Q: How does this antibody Fv sit on its target, the acyl carrier protein of Escherichia coli?

Target sequence: MVNREIVMDYILSCLQDLVENGVEIKPDSDLVNDLGLESIKVMVLLMMLEDRFDISIPINILLDVKTPAQLMETLLPWLENK

Starting design: VH: QVQLQESGPGLVAPSQSLSITCTVSGFSLSILAVNWVRQPPGKGLEWLGMISFDGNTGYNSALKSRLSISKDNSKSQVFLKMNSLHTDDTARYYCARQVAGALDYWGQGTTLTVSS VL: DIVLTQSPASLSASVGETVTITCRASGNINKRLAWYQQKQGKSPQLLVYSASRLGDGVPSRFSGSGSGTQYSLKINSLQPEDFGSYYCQHLNNSSATFGGGTKLEIK

A: All structures and binding effects described here are computed predictions, not experimental measurements. Numbering runs sequentially along each chain, and binder residues are marked VH or VL.

CDR-H3 lies against a target helix, where VH Q98 and the backbones of VH A100 and G101 hydrogen-bond to target D17. VH I31, L32 and F53 cover a largely hydrophobic patch that includes target L18, V44, M47 and M48. In CDR-L2, VL R53 and D56 form salt bridges with target D9 and R52 respectively, while CDR-L3 hydrogen-bonds to the target loop at V19 and N21.

Q: What happens with VH V99I and VL R53M?

A: The candidate scores far below the start, which stays in place. Originally VH V99 rests against target Y10, and VL R53 lies along target E5, I6 and D9. Methionine cannot keep the salt bridge to D9, which may contribute, but the variant has no reliable placement and neither substitution can be singled out.

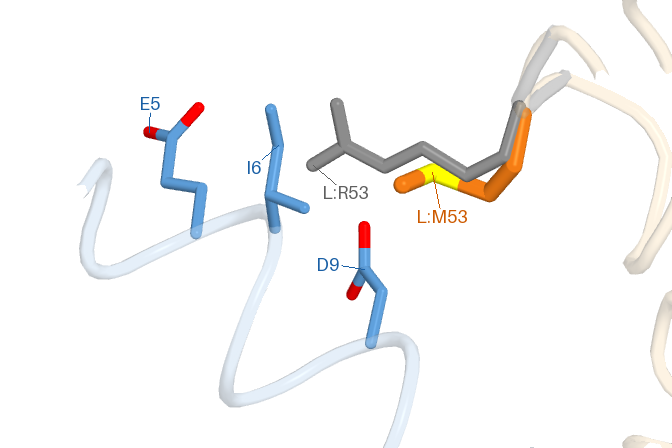
VL R53M overlaid on the earlier pose near target E5, I6 and D9, with the old side chain gray, the new one orange and target residues blue. In every panel, a dashed line is a polar contact in that particular model; a bond that most other predictions lack is treated as absent in the text.

Q: And VH A100D with VL R53K?

A: This is a large predicted loss, and both are dropped. VH A100 fits against target Y10 and S13, its backbone bonded to D17. An aspartate there would plausibly be repelled by D17, whereas lysine preserves the charge at VL 53. That is an inference, since the new binding mode is uncertain.

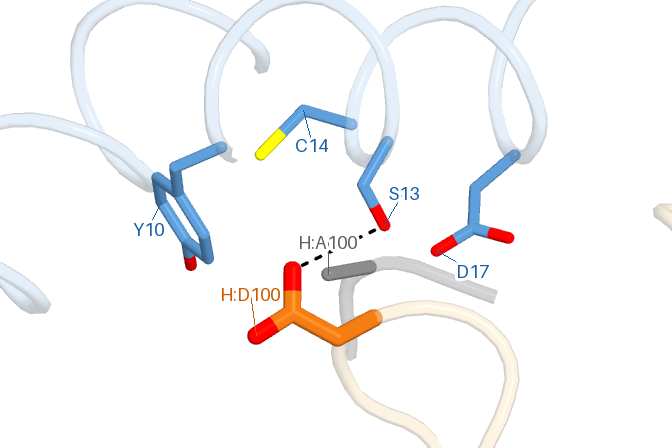
VH A100D beside target Y10, S13, C14 and D17.

Q: How does VH L32V/G101P fare?

A: It badly underperforms the start in silico. VH L32 originally touches target M48, and the VH G101 backbone bonds to target D17. Valine has less reach, and proline lacks a backbone NH to donate. Either could matter, but the modelled complex is too uncertain to tell.

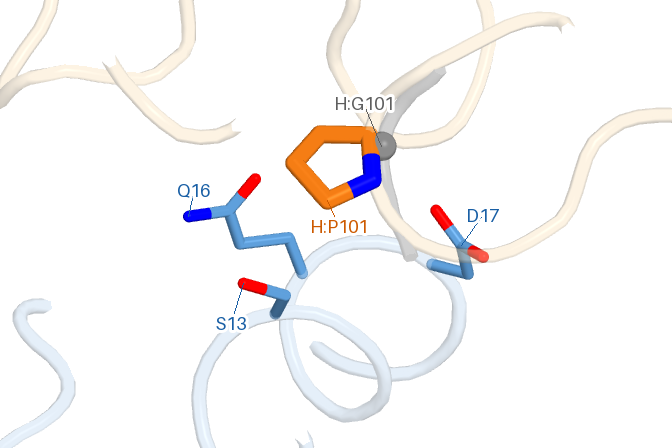
VH G101P superimposed on the earlier pose, with target S13, Q16 and D17.

Q: What about VH F53K with VL N93L?

A: The pair is predicted to be very harmful, so the start remains the best design so far. VH F53 in CDR-H2 covers target L18, I40, K41 and V44, where lysine would bring charge to a greasy patch that already holds a positive residue. Leucine cannot make the side-chain hydrogen bonds of VL N93 to the target loop. Both explanations are tentative without a dependable pose.

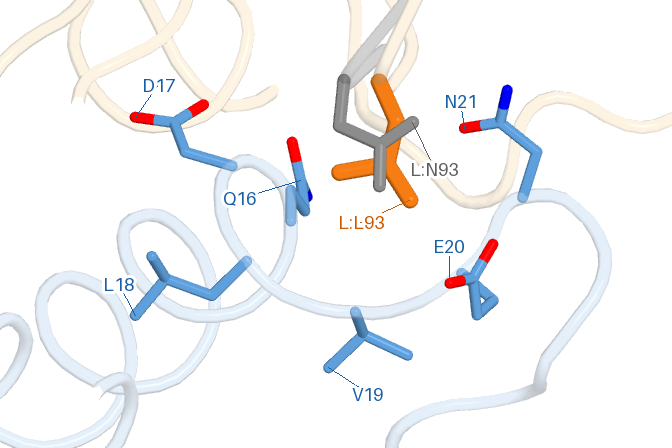
VL N93L placed on the earlier pose, alongside target Q16 through N21.

Q: What does VL R32Q/Y49W/N92H do?

A: It outperforms the start in silico, and all three substitutions are carried forward. At framework position VL 49, tyrosine touches only target Y10, while tryptophan spreads over I6, D9, Y10 and S13. VL Q32 in CDR-L1 adds a hydrogen bond to target Q16, and VL H92 keeps the one to target N21.

The VL N93 backbone also bonds to target Q16, though VL S50 and S94 lose hydrogen bonds and VH V99 loosens from target Y10. Broader aromatic coverage of the helix may help, but the credit belongs to the set.

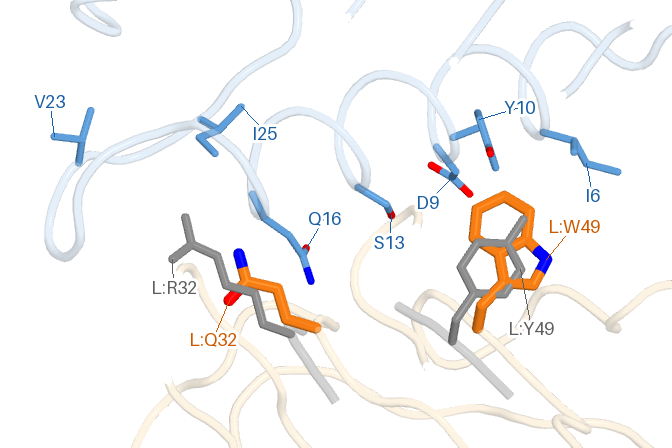
VL Y49W and R32Q with target residues including I6, D9, Y10, S13 and Q16.

Q: How does VH R97A/V99K compare with that design?

A: It scores far lower and is discarded. In CDR-H3, VH R97 only grazes target D51, and VH V99 lightly brushes target Y10 and D17. The alanine makes no lasting contact, while the lysine forms a salt bridge to D51. However, packing is lost between VH L32 and target M48, VH F53 and target I40, and VL W49 and target S13. One new charge pair apparently cannot offset a disturbed fit.

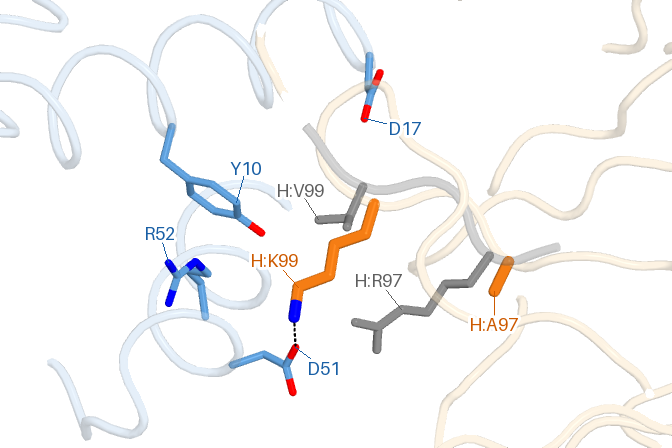
VH R97A/V99K near target Y10, D17, D51 and R52.

Q: And VH S30L with VL S95G?

A: This is a predicted gain and becomes the best design so far. Neither position holds a steady contact with the target, before or after. Elsewhere, VL Q32 shifts its hydrogen bond from target Q16 to S13, VH F53 loses target I40, and VL W49 loses target S13. These contacts do not explain the improvement.

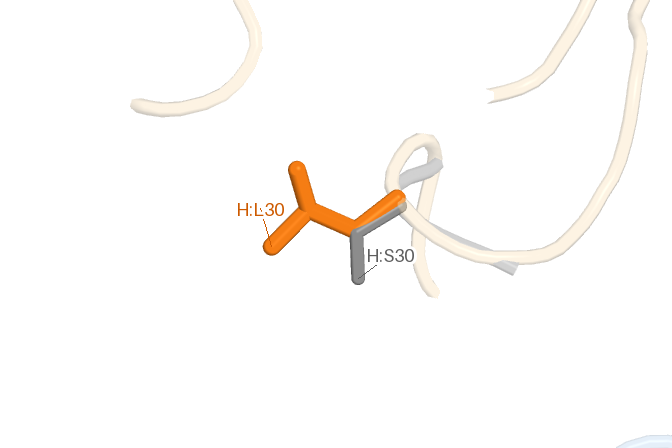
VH S30L, with no target residue near enough to draw.

Q: What comes of VH G101K with VL R53S?

A: A large predicted loss, so neither is kept. VH G101 has its backbone against target D17, where a long side chain may not fit despite its complementary charge. Serine would also give up the salt bridges VL R53 now makes with target E5 and D9. The variant cannot be placed with confidence, so the cause stays open.

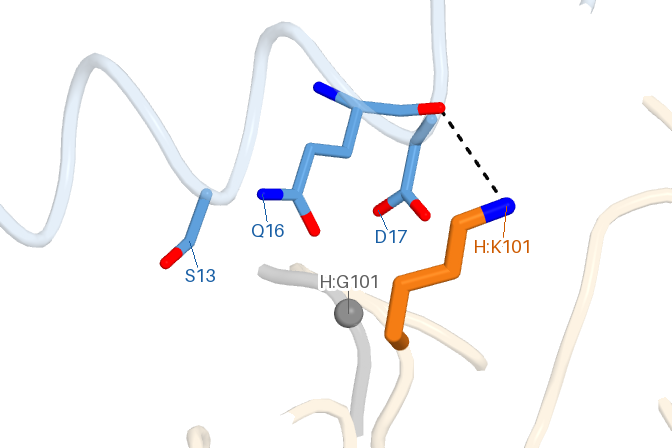
VH G101K next to target S13, Q16 and D17.

Q: How about VL N93Y/S94N?

A: The pair is predicted to be helpful and is carried forward. VL N93 touches target D17 and hydrogen-bonds to the V19 backbone, whereas tyrosine lies across target L18, V19 and E20. VL 94 only skims target N21 in either form, and VL H92 gains a hydrogen bond to N21. A broad ring may suit this stretch better than a small amide, although the tyrosine is not tested alone.

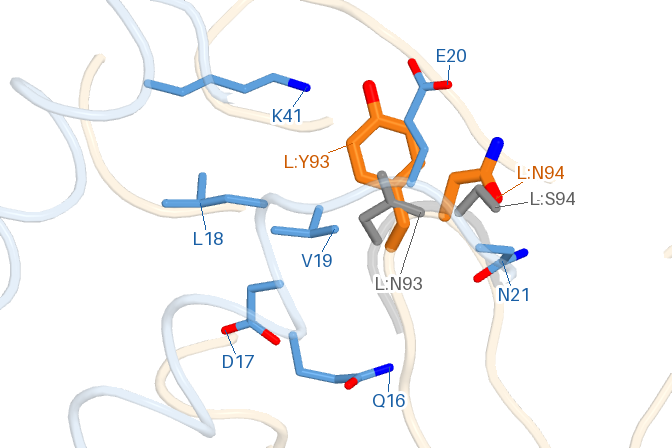
VL N93Y/S94N with target Q16 through N21 and K41.

Q: What happens with VH L32F and the reversion VL G95S?

A: The candidate scores above the best design so far and replaces it. In CDR-H1, VH L32 reaches only target M48, while phenylalanine covers both M48 and D51, and VH R97 gains a salt bridge to D51. VL 95 still makes no steady contact. VL Q32 moves its hydrogen bond from target S13 back to Q16, the VL Y93 backbone bonds to Q16 too, and VL H92 lets go of target N21. The ring's extra coverage is the likelier cause, though the reversion may contribute.

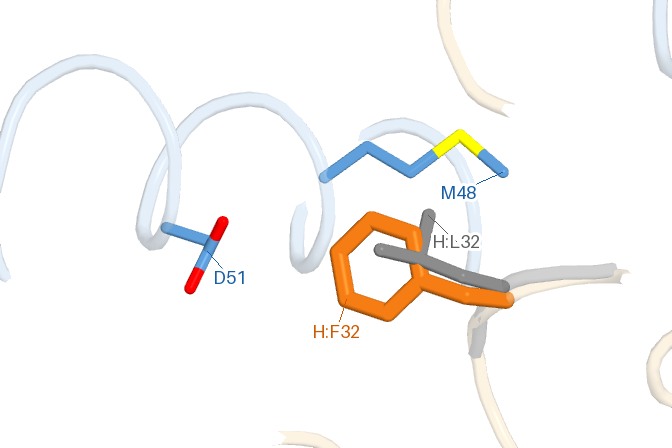
VH L32F beside target M48 and D51.

Q: And VH L30S with VL W49N?

A: It underperforms in silico and is set aside. VL W49 spans target I6, D9, Y10 and S13, and asparagine holds none of them. VH 30 gives up only a glancing touch on target V44. VL S50 regains a hydrogen bond to target S13, but the VH R97 salt bridge disappears and VL R53 slips off target E5 and I6. Removing the large ring probably matters more, given how much it covers.

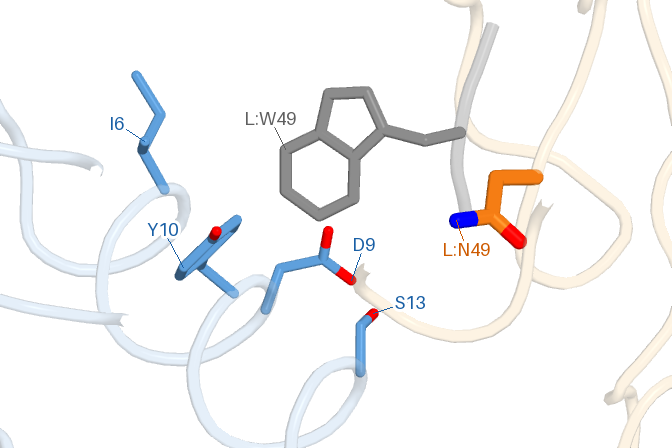
VL W49N facing target I6, D9, Y10 and S13.

Q: What does VH I31V with VL D56V do?

A: It is predicted to be harmless but no better, so the design stays as it is. Valine at VH 31 still meets target M47, and VH V99 picks up target M48. VL V56 loses the salt bridge to target R52, suggesting that this pair is either dispensable or compensated by the new packing.

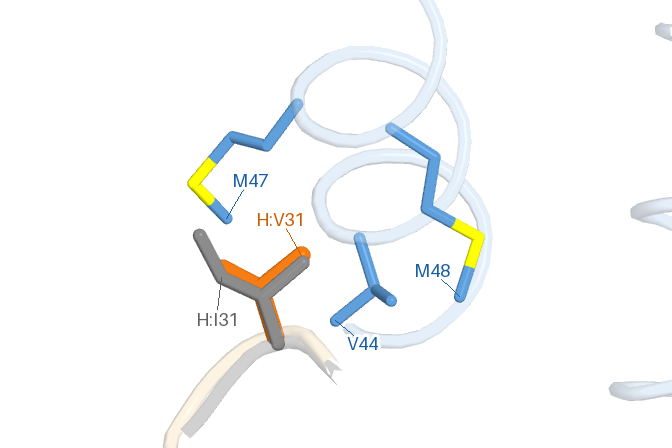
VH I31V near target V44, M47 and M48.

Q: How does VH F32W/F53V with VL W49G fare?

A: It scores far below the best design so far and is dropped. VH W32 retains target M48 and D51, but VH V53 no longer holds target L18, K41 and V44, and VL G49 loses all the tryptophan's contacts. VL S50 and R53 bond to target S13, with R53 shifting from target E5 to Y10, while the VH R97 salt bridge and the VL Q32 hydrogen bond vanish. Stripping aromatic rings from two separate patches is a plausible cause.

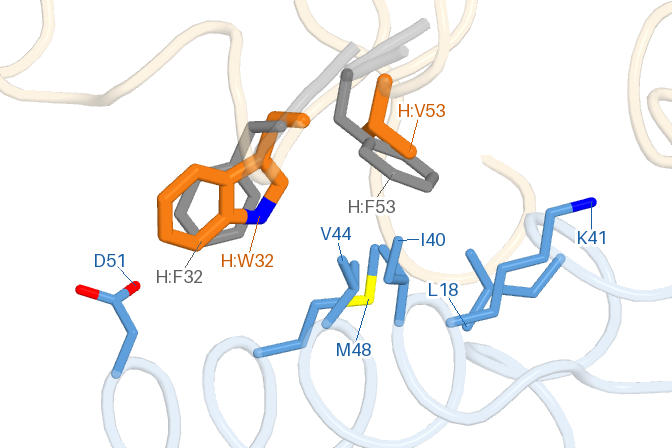
VH F32W/F53V with target L18, I40, K41, V44, M48 and D51.

Q: What about VL L91M/Y93F?

A: The prediction is essentially unchanged, and neither is adopted. VL F93 keeps the packing against target L18, V19 and E20 and the backbone bond to Q16, so the tyrosine hydroxyl appears unnecessary. VL 91 loses only a faint contact with target D17.

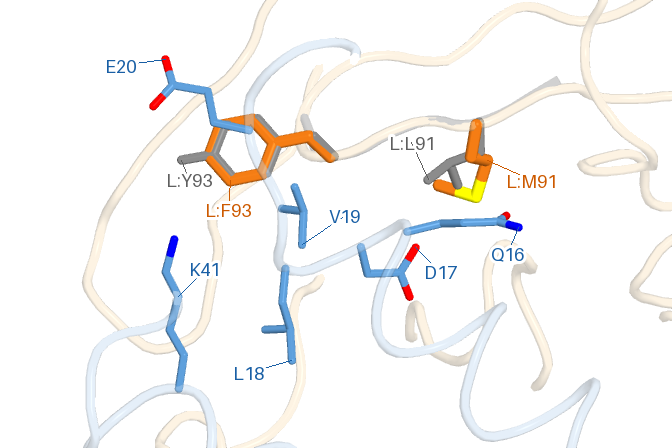
VL L91M/Y93F alongside target Q16 through E20 and K41.

Q: And VL R53K/L91S?

A: It scores about level with the best design so far, which stands. Like arginine, VL K53 lies along target E5, I6 and D9, and it forms salt bridges to both acids instead of D9 alone. VL 91 stays marginal at target D17. VH V99 gains target M48, while VL Q32 loses its bond to target Q16 and VL W49 its contact with target S13. Lysine's tolerance here points to VH A100D as the trouble in their earlier pairing, although the surrounding design differs.

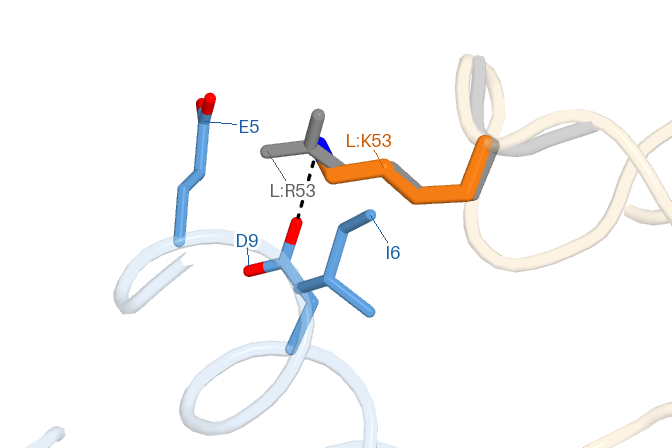
VL R53K beside target E5, I6 and D9.

Q: What comes of VH L30Y with VL Y93F?

A: There is no clear predicted gain or loss, so neither is taken up. Tyrosine at VH 30 just brushes target V44, as leucine does, and its extra bulk finds little to cover. VL F93 again reproduces the tyrosine's contacts with target Q16, L18, V19 and E20.

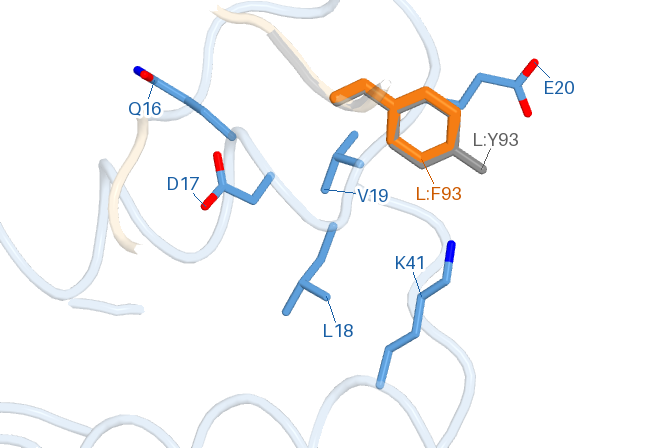
VL Y93F with target Q16 through E20 and K41.

Q: Which design comes out best overall?

A: The one carrying VH S30L/L32F and VL R32Q/Y49W/N92H/N93Y/S94N. It far outperforms the start in silico, and its interface is predicted with confidence.

Final design: VH: QVQLQESGPGLVAPSQSLSITCTVSGFSLLIFAVNWVRQPPGKGLEWLGMISFDGNTGYNSALKSRLSISKDNSKSQVFLKMNSLHTDDTARYYCARQVAGALDYWGQGTTLTVSS VL: DIVLTQSPASLSASVGETVTITCRASGNINKQLAWYQQKQGKSPQLLVWSASRLGDGVPSRFSGSGSGTQYSLKINSLQPEDFGSYYCQHLHYNSATFGGGTKLEIK

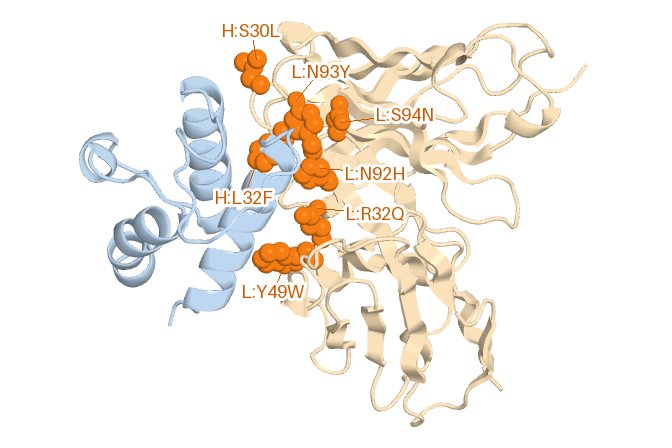
The whole final complex, with the target pale blue, the binder pale orange and side chains that differ from the start as orange spheres.

Q: So what does this target want from a binder?

A: The predictions favor aromatic packing around a compact polar center. At that center, VH Q98 and the backbones of VH A100 and G101 hydrogen-bond to target D17, while VL Q32 and H92 bond to target Q16. Around it, VL W49 covers the helix at target Y10, VH F53 covers target L18, K41 and V44, and VH F32 covers target M48 and D51. Either tyrosine or phenylalanine suits VL 93, against target L18 through E20.

They also favor positive charge facing the target's acids, with arginine or lysine at VL 53 for E5 and D9, and VH R97 for D51. Isoleucine or valine serves at VH 31 against target M47, and VL 56 and 91 appear tolerant.

The things to avoid are bulk, charge or proline at VH 100 and 101, small or polar replacements for the rings at VH 53 and VL 49, and removal of the positive charge at VL 53 or VH 97. Both candidates that change VH V99 also show large predicted losses. Because the substitutions come in groups, each of these preferences is an inference.